# Tuning a minibinder's interface with cytochrome c

The target is cytochrome c from Lacihabitans soyangensis: MDEINNPSLNEINNPSLIKNVFGETLFKNNCAQCHNANASMLVGPGLAGIKERRDEEWLIKWIQNPQKVIQSGDKYAIKLFEKFNKTEMTAFTNFKEEEILAILEYIDEYNQSQKAIP

The starting design is a 71-residue minibinder: QYLSPEEIAEYAYMAYEIARRQGKAPDSALSIFLKYFSKKDLEKIVKFAAEKNKNKSADYEELLEFISSLQ

Backbone model:
């Protein structure tokens, strides 16, 4: 009778929780095969602190079309491409900006929660 | 502040639709959602959202049908 009013959901009382669940879903389904959310490398670089390394506008363009960013002459993108043996990251041309931002927010919150553990 | 059924349904539909757009098996599209909501609760939430938002009722009915098909 009170399934929607689950105390754990109410105690969180955080409208962003469902956005974080959404971001986690997209990350797990699209990114986790090649990237860790923490700083450790898997196939590609770990993504902890990614918004400190590049701003959101750059990250959106990169995620939507990495080859276009490389071809534009962007030095960071070219160094990254060469560092990983000229391996191209998959283009997510159909991801909307809000979907990419949700992924980035999940990564940031994941790493903040790891620091808060006593 | 409480989680809104409409917000839950909207994000669940977005995750479902993205998996469909990618041609992926959508079974995993809601796996994280199902950590927080039982199948029955998620069905109730989506049903409620469909009744409250007539403009999206067809989309939410499609999602509801998908959730109902899950093992």
């Amino acid at each position: 009778m009170d399934e929607i009013n689950n105390p754990s959901l109410n105690e969180i009382n955080n409208p962003s929780l469902i956005k974080n669940v959404f971001g986690e879903t997209l990350f797990k389904n699209n990114c986790a095969q090649c990237h860790n959310a923490n700083a450790s490398m898997l196939v590609g670089p770990g993504l902890a602190g990614i918004k400190e390394r590049r701003d959101e506008e750059w990250l959106i363009k990169w995620i939507q079309n990495p080859q276009k960013v490389i071809q534009s002459g962007d030095k960071y993108a070219i160094k990254l491409f060469e560092k990983f043996n000229k391996t191209e990251m998959t283009a997510f041309t159909n991801f909307k900006e809000e979907e990419i931002l949700a992924i980035l927010e999940y990564i940031d919150e994941y790493n903040q929660s790891q620091k808060a553990i006593p | 502040q409480y989680l809104s059924p409409e917000e839950i349904a909207e994000y669940a539909y977005m995750a479902y639709e993205i998996a469909r757009r990618q041609g992926k098996a959508p079974d995993s599209a809601l796996s994280i959602f199902l950590k927080y909501f039982s199948k029955k609760d998620l069905e109730k939430i989506v049903k409620f959202a469909a009744e409250k938002n007539k403009n999206k009722s067809a989309d939410y009915e499609e999602l509801l049908e998908f959730i109902s098909s899950l093992q």

The binder's first two helices lie against a target helix carrying the hydrophobic Ile18, Val21 and Phe22. Polar contacts reach the target's Glu24, Asn29, Asn30, Asn94 and Glu99. All structures and binding effects here are computed, not measured.

Each round makes one or more swaps in the parent sequence, the best design so far.

## The helices around target Phe22

Round 1 tries M14L/D41E. Binder Met14 rests on target Phe22, while binder Asp41 has no steady contact. Carrying both swaps, the binder forms a weaker predicted interaction than the parent sequence. No reliable pose emerges. Branched leucine may fit the ring less well than flexible methionine, but neither swap is isolated.

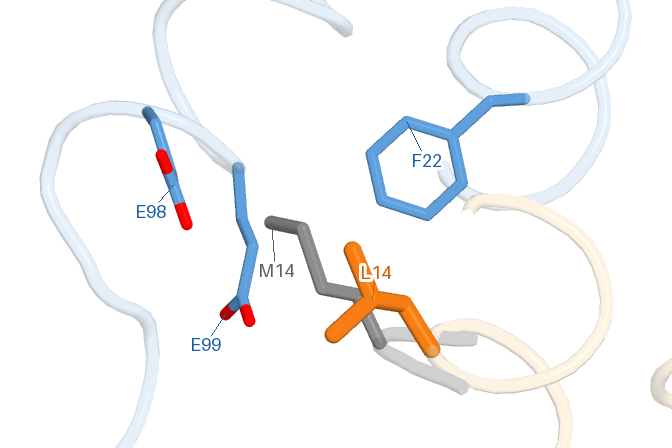
M14L beside target Phe22, Glu98 and Glu99, with the old side chain gray, the new one orange and target residues blue. These views use one predicted model apiece and draw its polar contacts as dashes; the discussion ignores those that don't recur across predictions.

Round 2, F33Y, adds a hydroxyl to a binder ring touching target Ile18, Val21 and Phe22. The swap lowers predicted affinity. The pose is uncertain, but burying a polar group among hydrophobic side chains is a plausible cost.

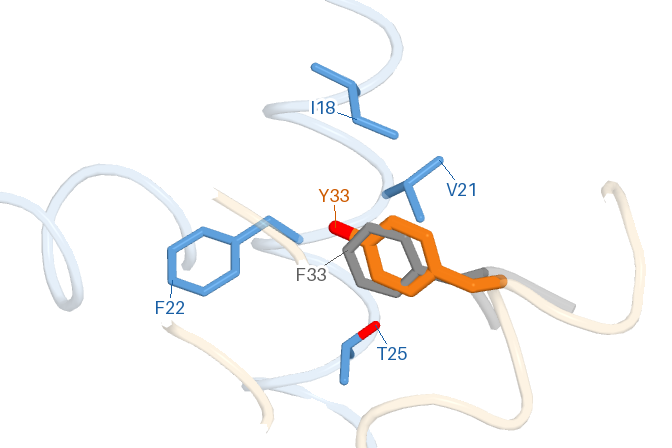
F33Y laid onto the parent's pose, with target Ile18, Val21, Phe22 and Thr25.

Round 3 brings A15K, where binder Ala15 sits against target Phe22. The computed verdict is a severely impaired binder. It cannot be placed confidently; a long, charged lysine probably overfills the space of a methyl group.

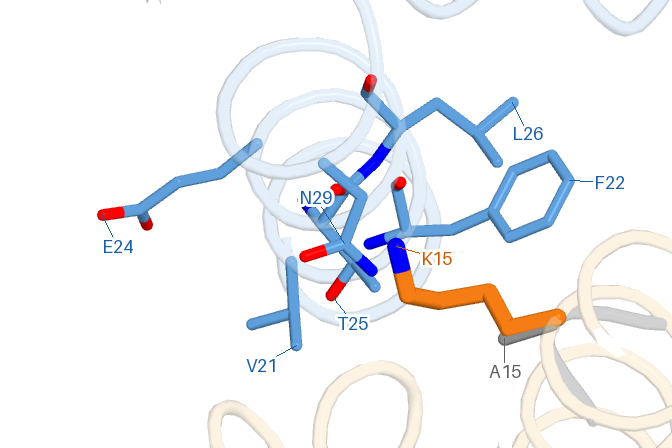
A15K laid onto the parent's pose, near target Phe22, Thr25 and Leu26.

Round 4 combines Q1S/M14S. Binder Gln1 grazes target Asn13 and Pro15, and binder Met14 covers target Phe22. The modelled interaction is weaker than the parent's. With no dependable pose, lost hydrophobic cover is only a possible cause, though it fits both methionine replacements.

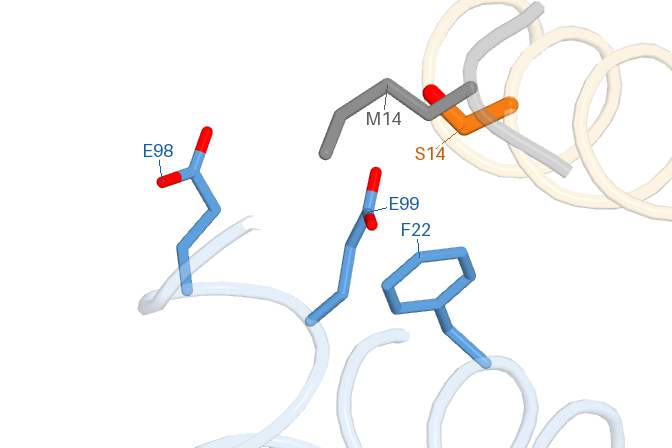
M14S near target Phe22, Glu98 and Glu99.

Round 5, Y36R, replaces a binder ring lying on target Val21. This reduces predicted affinity. The new contacts are unresolved, but charged arginine is presumably a poorer partner for valine.

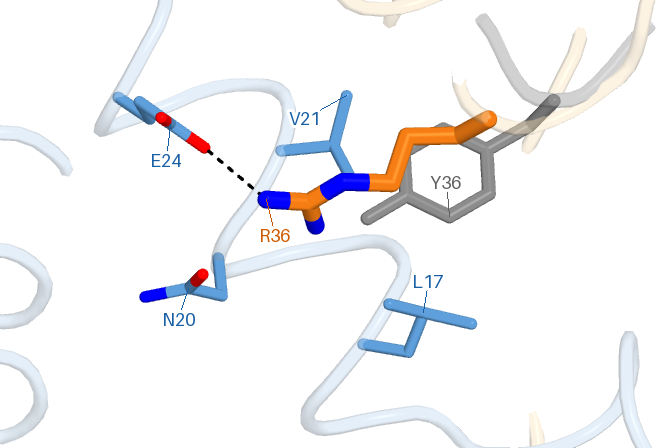
Y36R with target Leu17, Asn20, Val21 and Glu24.

## The polar edge and the binder's N-terminus

Round 6 tests R21M. Binder Arg21 forms a salt bridge with target Glu99 and a hydrogen bond to the target's Asn94 backbone, near the like-charged Lys96. The prediction is a greatly impaired binder. Its pose is unsettled, but methionine's side chain can supply neither bond, which likely outweighs any relief from repulsion.

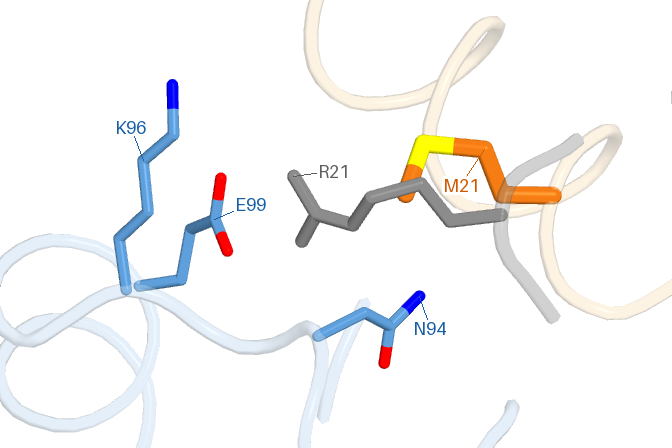
R21M beside target Asn94, Lys96 and Glu99.

Round 7 makes S28E in a binder loop, where serine just brushes target Asn29. Carrying it, the binder is expected to bind more weakly than the parent sequence. No trustworthy pose is available, and the faint original contact does not explain the loss.

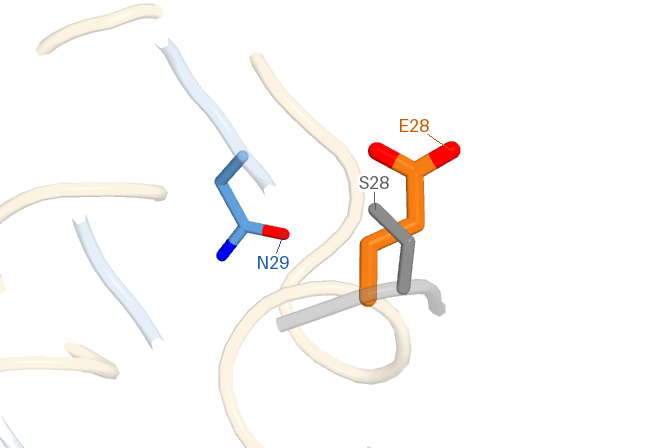
S28E next to target Asn29.

Round 8 pairs Q1S/A19I. Binder Gln1 skims target Asn13 and Pro15, while binder Ala19 has no lasting contact. Together the swaps raise predicted affinity, and both enter the parent sequence.

Binder Ser1 only grazes target Asn14 and Pro15, but binder Ile19 now leans on target Asn29, which also gains a hydrogen bond from binder Ser28. The like-charge approach of binder Arg21 to target Lys96 disappears. Isoleucine may fill spare room, although neither swap can be credited alone.

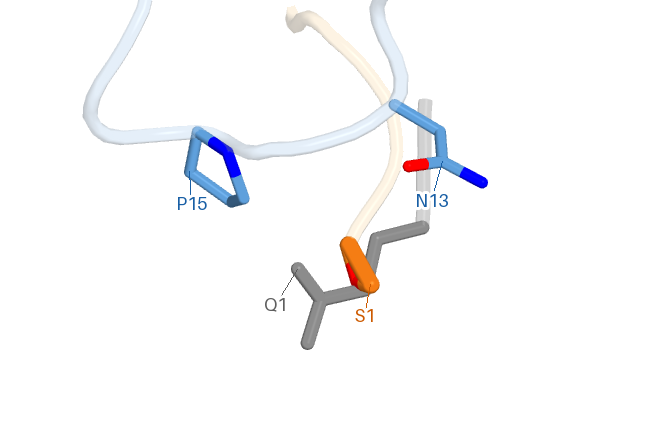
Q1S near target Asn13 and Pro15.

Round 9 tries L3M, where binder Leu3 contacts target Ile18. The computed verdict is an improved binder, so the swap is kept. Met3 touches both Pro15 and Ile18 of the target, and binder Tyr2 settles against target Asn13. The longer, unbranched side chain probably follows this surface better.

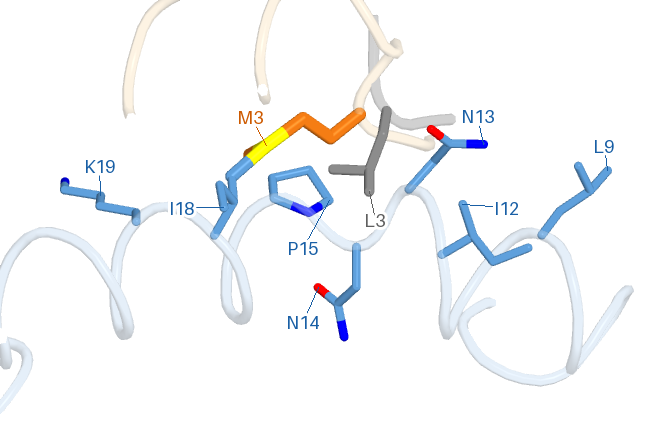
L3M among target Asn13, Pro15, Ile18 and their neighbors.

## The patch around target Ile18 and Val21

Round 10 introduces I32A/F37N. Binder Ile32 meets target Val21, Glu24 and Lys28, and binder Phe37 meets target Ile18. The variant's predicted interaction is far weaker than the parent's. No clear pose results. Both swaps remove hydrophobic bulk, so either could be responsible.

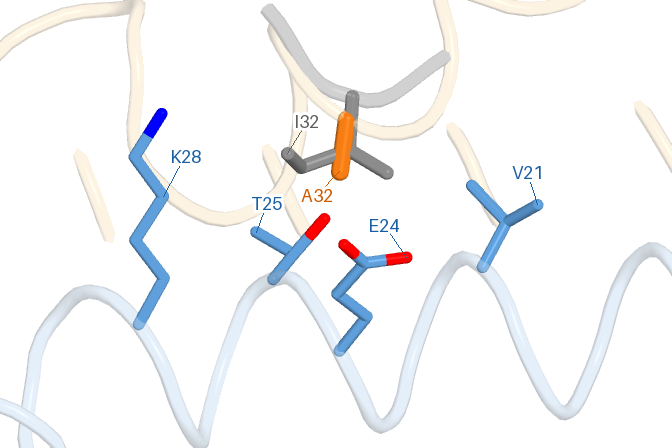
I32A laid onto the parent's pose, with target Val21, Glu24, Thr25 and Lys28.

Round 11 repeats F33Y in the updated parent, where binder Phe33 touches target Ile18 and Val21. The swap sharply lowers predicted affinity. Tyr33 keeps only Val21. Binder Ile8 and Tyr11 also lose target Ile18, and Tyr11 loses target Lys19. Binder Tyr36 picks up target Ile18 and binder Lys35 forms a salt bridge with target Glu24, but the hydroxyl seems to disturb more than these repair.

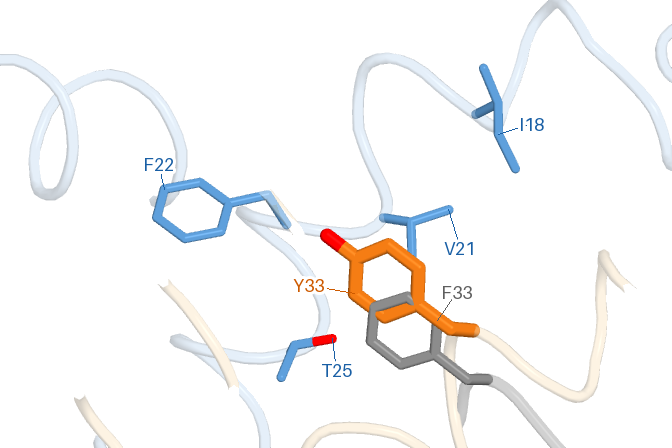
F33Y with target Ile18, Val21, Phe22 and Thr25.

Round 12, Y11D, changes a binder residue spanning target Ile18, Lys19 and Phe22. The modelled verdict is a heavily impaired binder. Asp11 retains only Phe22, binder Phe33 leaves target Ile18, and binder Tyr36 leaves target Leu17. New polar bonds from binder Lys35 and Tyr36 to target Glu24 apparently cannot replace a broad aromatic surface.

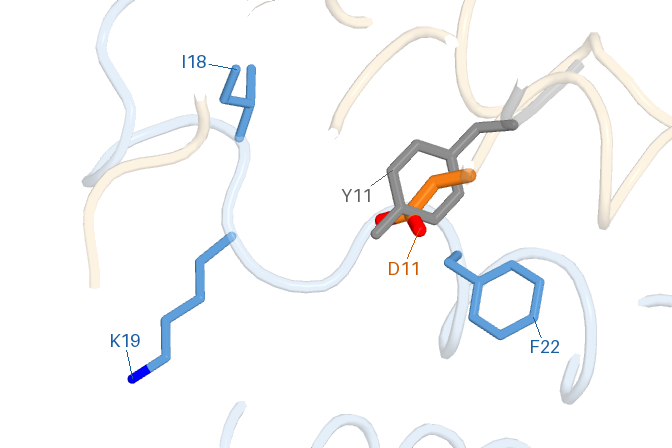
Y11D against target Ile18, Lys19 and Phe22.

Round 13 tests F37Q, at the binder loop residue resting on target Ile18. With glutamine there, the computed interaction is much weaker than the parent's. The pose is doubtful, but an amide likely suits this hydrophobic patch poorly.

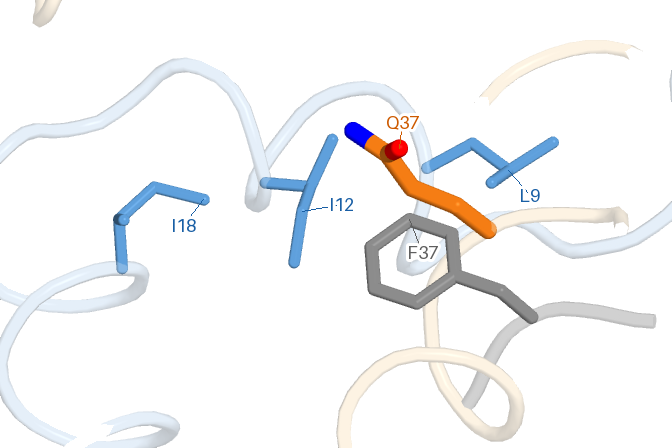
F37Q near target Leu9, Ile12 and Ile18.

Round 14, F37L, puts an aliphatic side chain at that same contact with target Ile18. This cuts predicted affinity steeply. Binder Leu37 touches target Ile12 instead, and binder Ile8 also loses target Ile18. The ring's size and shape therefore seem to matter beyond its hydrophobicity.

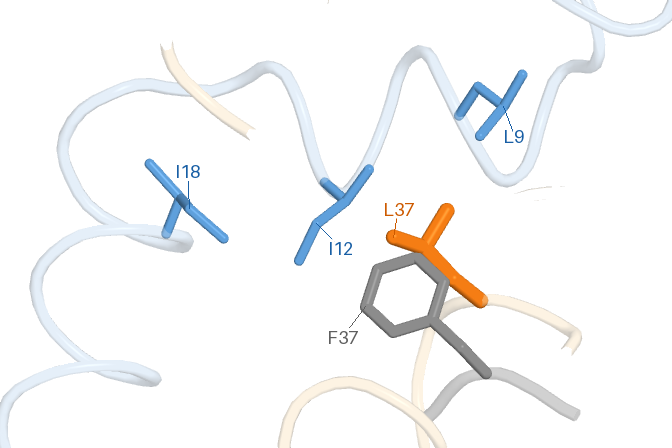
F37L near target Leu9, Ile12 and Ile18.

Round 15 combines S28T/F33L. Binder Ser28 hydrogen-bonds to target Asn29, and binder Phe33 lies on target Ile18 and Val21. The prediction is a strongly impaired binder. Without a reliable pose, crowding by threonine's methyl and loss of the ring both remain possible causes.

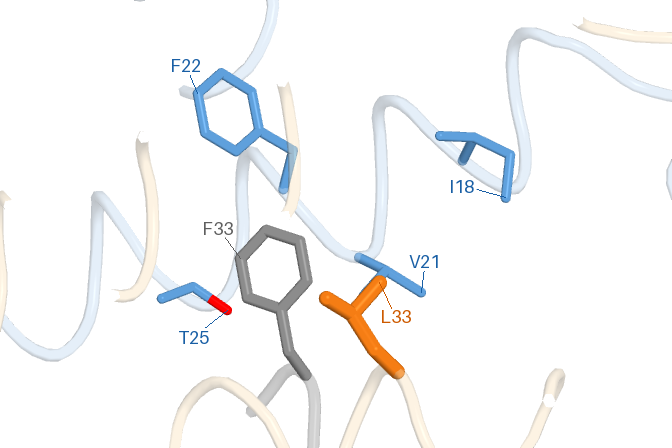
F33L with target Ile18, Val21, Phe22 and Thr25.

## Along binder helices 1 and 2

Round 16 makes I18S. The binder's own Ile18 sits against target Phe22, Leu26 and Glu99. Carrying serine, the binder forms a stronger predicted interaction and becomes the parent sequence.

Ser18 hydrogen-bonds to target Glu99, and binder Arg21 packs against target Asn94 and bonds to its backbone. In exchange, binder Gln22 and Lys24 lose their hydrogen bonds to target Asn30, binder Tyr2 leaves target Asn13, and binder Glu17 nears the like-charged target Glu99. A hydroxyl plausibly suits that carboxylate better than a hydrocarbon does.

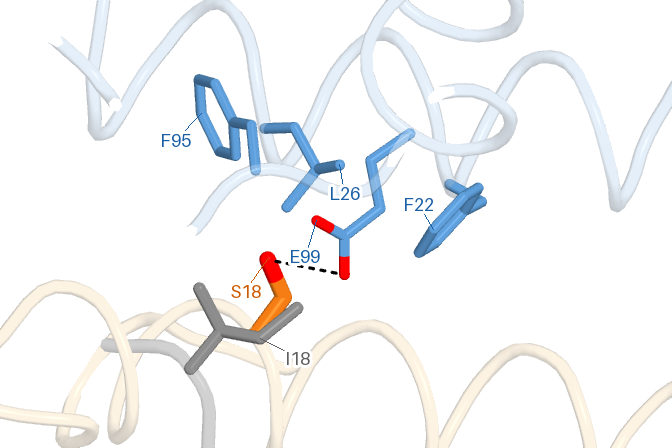
I18S beside target Phe22, Leu26, Phe95 and Glu99.

Round 17 tries I32T/F33Y. Binder Ile32 contacts target Val21 and Glu24, and binder Phe33 contacts target Ile18, Val21 and Phe22. The pair greatly lowers predicted affinity. Thr32 trades target Val21 for Thr25 and Tyr33 loses target Ile18, while binder Lys35 gains a salt bridge to target Glu24. Given its earlier results, tyrosine may account for much of the loss; threonine's share is unknown.

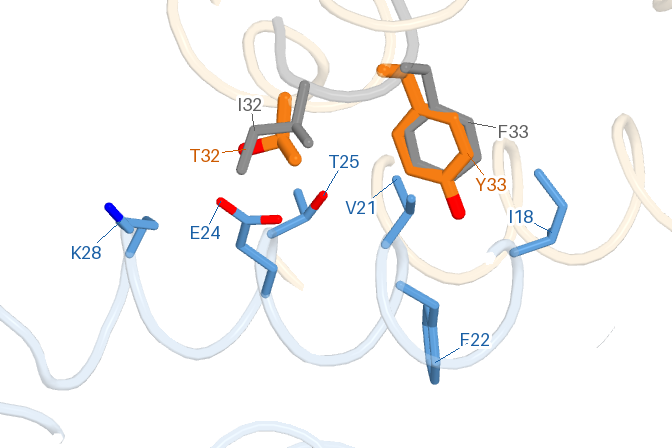
I32T/F33Y with target Ile18, Val21, Phe22, Glu24 and Thr25.

Round 18, P5F, changes a binder helix 1 residue with no steady target contact. The computed verdict is a roughly equivalent binder, and the parent stays. Phe5 finds no stable partner either, which probably explains the indifference.

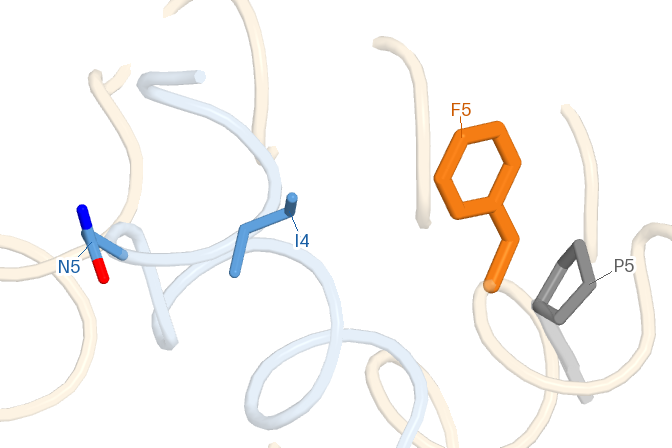
P5F with target Ile4 and Asn5.

## The whole interface

The best design carries Q1S/L3M/I18S/A19I, has a confidently modelled interface, and is predicted to bind far better than the start: SYMSPEEIAEYAYMAYESIRRQGKAPDSALSIFLKYFSKKDLEKIVKFAAEKNKNKSADYEELLEFISSLQ

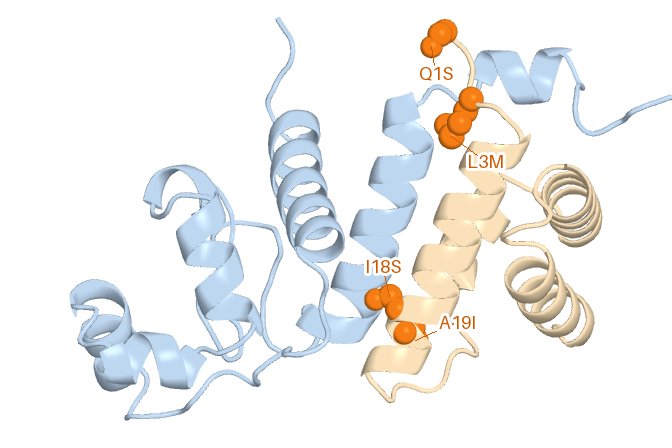
The final complex, with the target pale blue, the binder pale orange and side chains changed from the start as orange spheres.

The predictions favor closely fitted hydrophobic cover over target Ile18, Val21 and Phe22. On the binder, that means aromatic Tyr11, Phe33, Tyr36 and Phe37, flexible Met3 and small Ala15. Binder Met14 and Ile32 probably belong here too, though they are tested only in paired swaps.

At the polar edge, they favor binder Ser18 and Arg21 as partners for target Glu99, with Arg21 also holding the target's Asn94 backbone. Binder Ile19 and Ser28 appear to suit target Asn29.

They argue against adding charge to the hydrophobic patch, shrinking its rings, putting glutamate at binder position 28, or giving binder Phe33 even an extra hydroxyl. A salt bridge gained at target Glu24 is not expected to repay packing lost around target Ile18.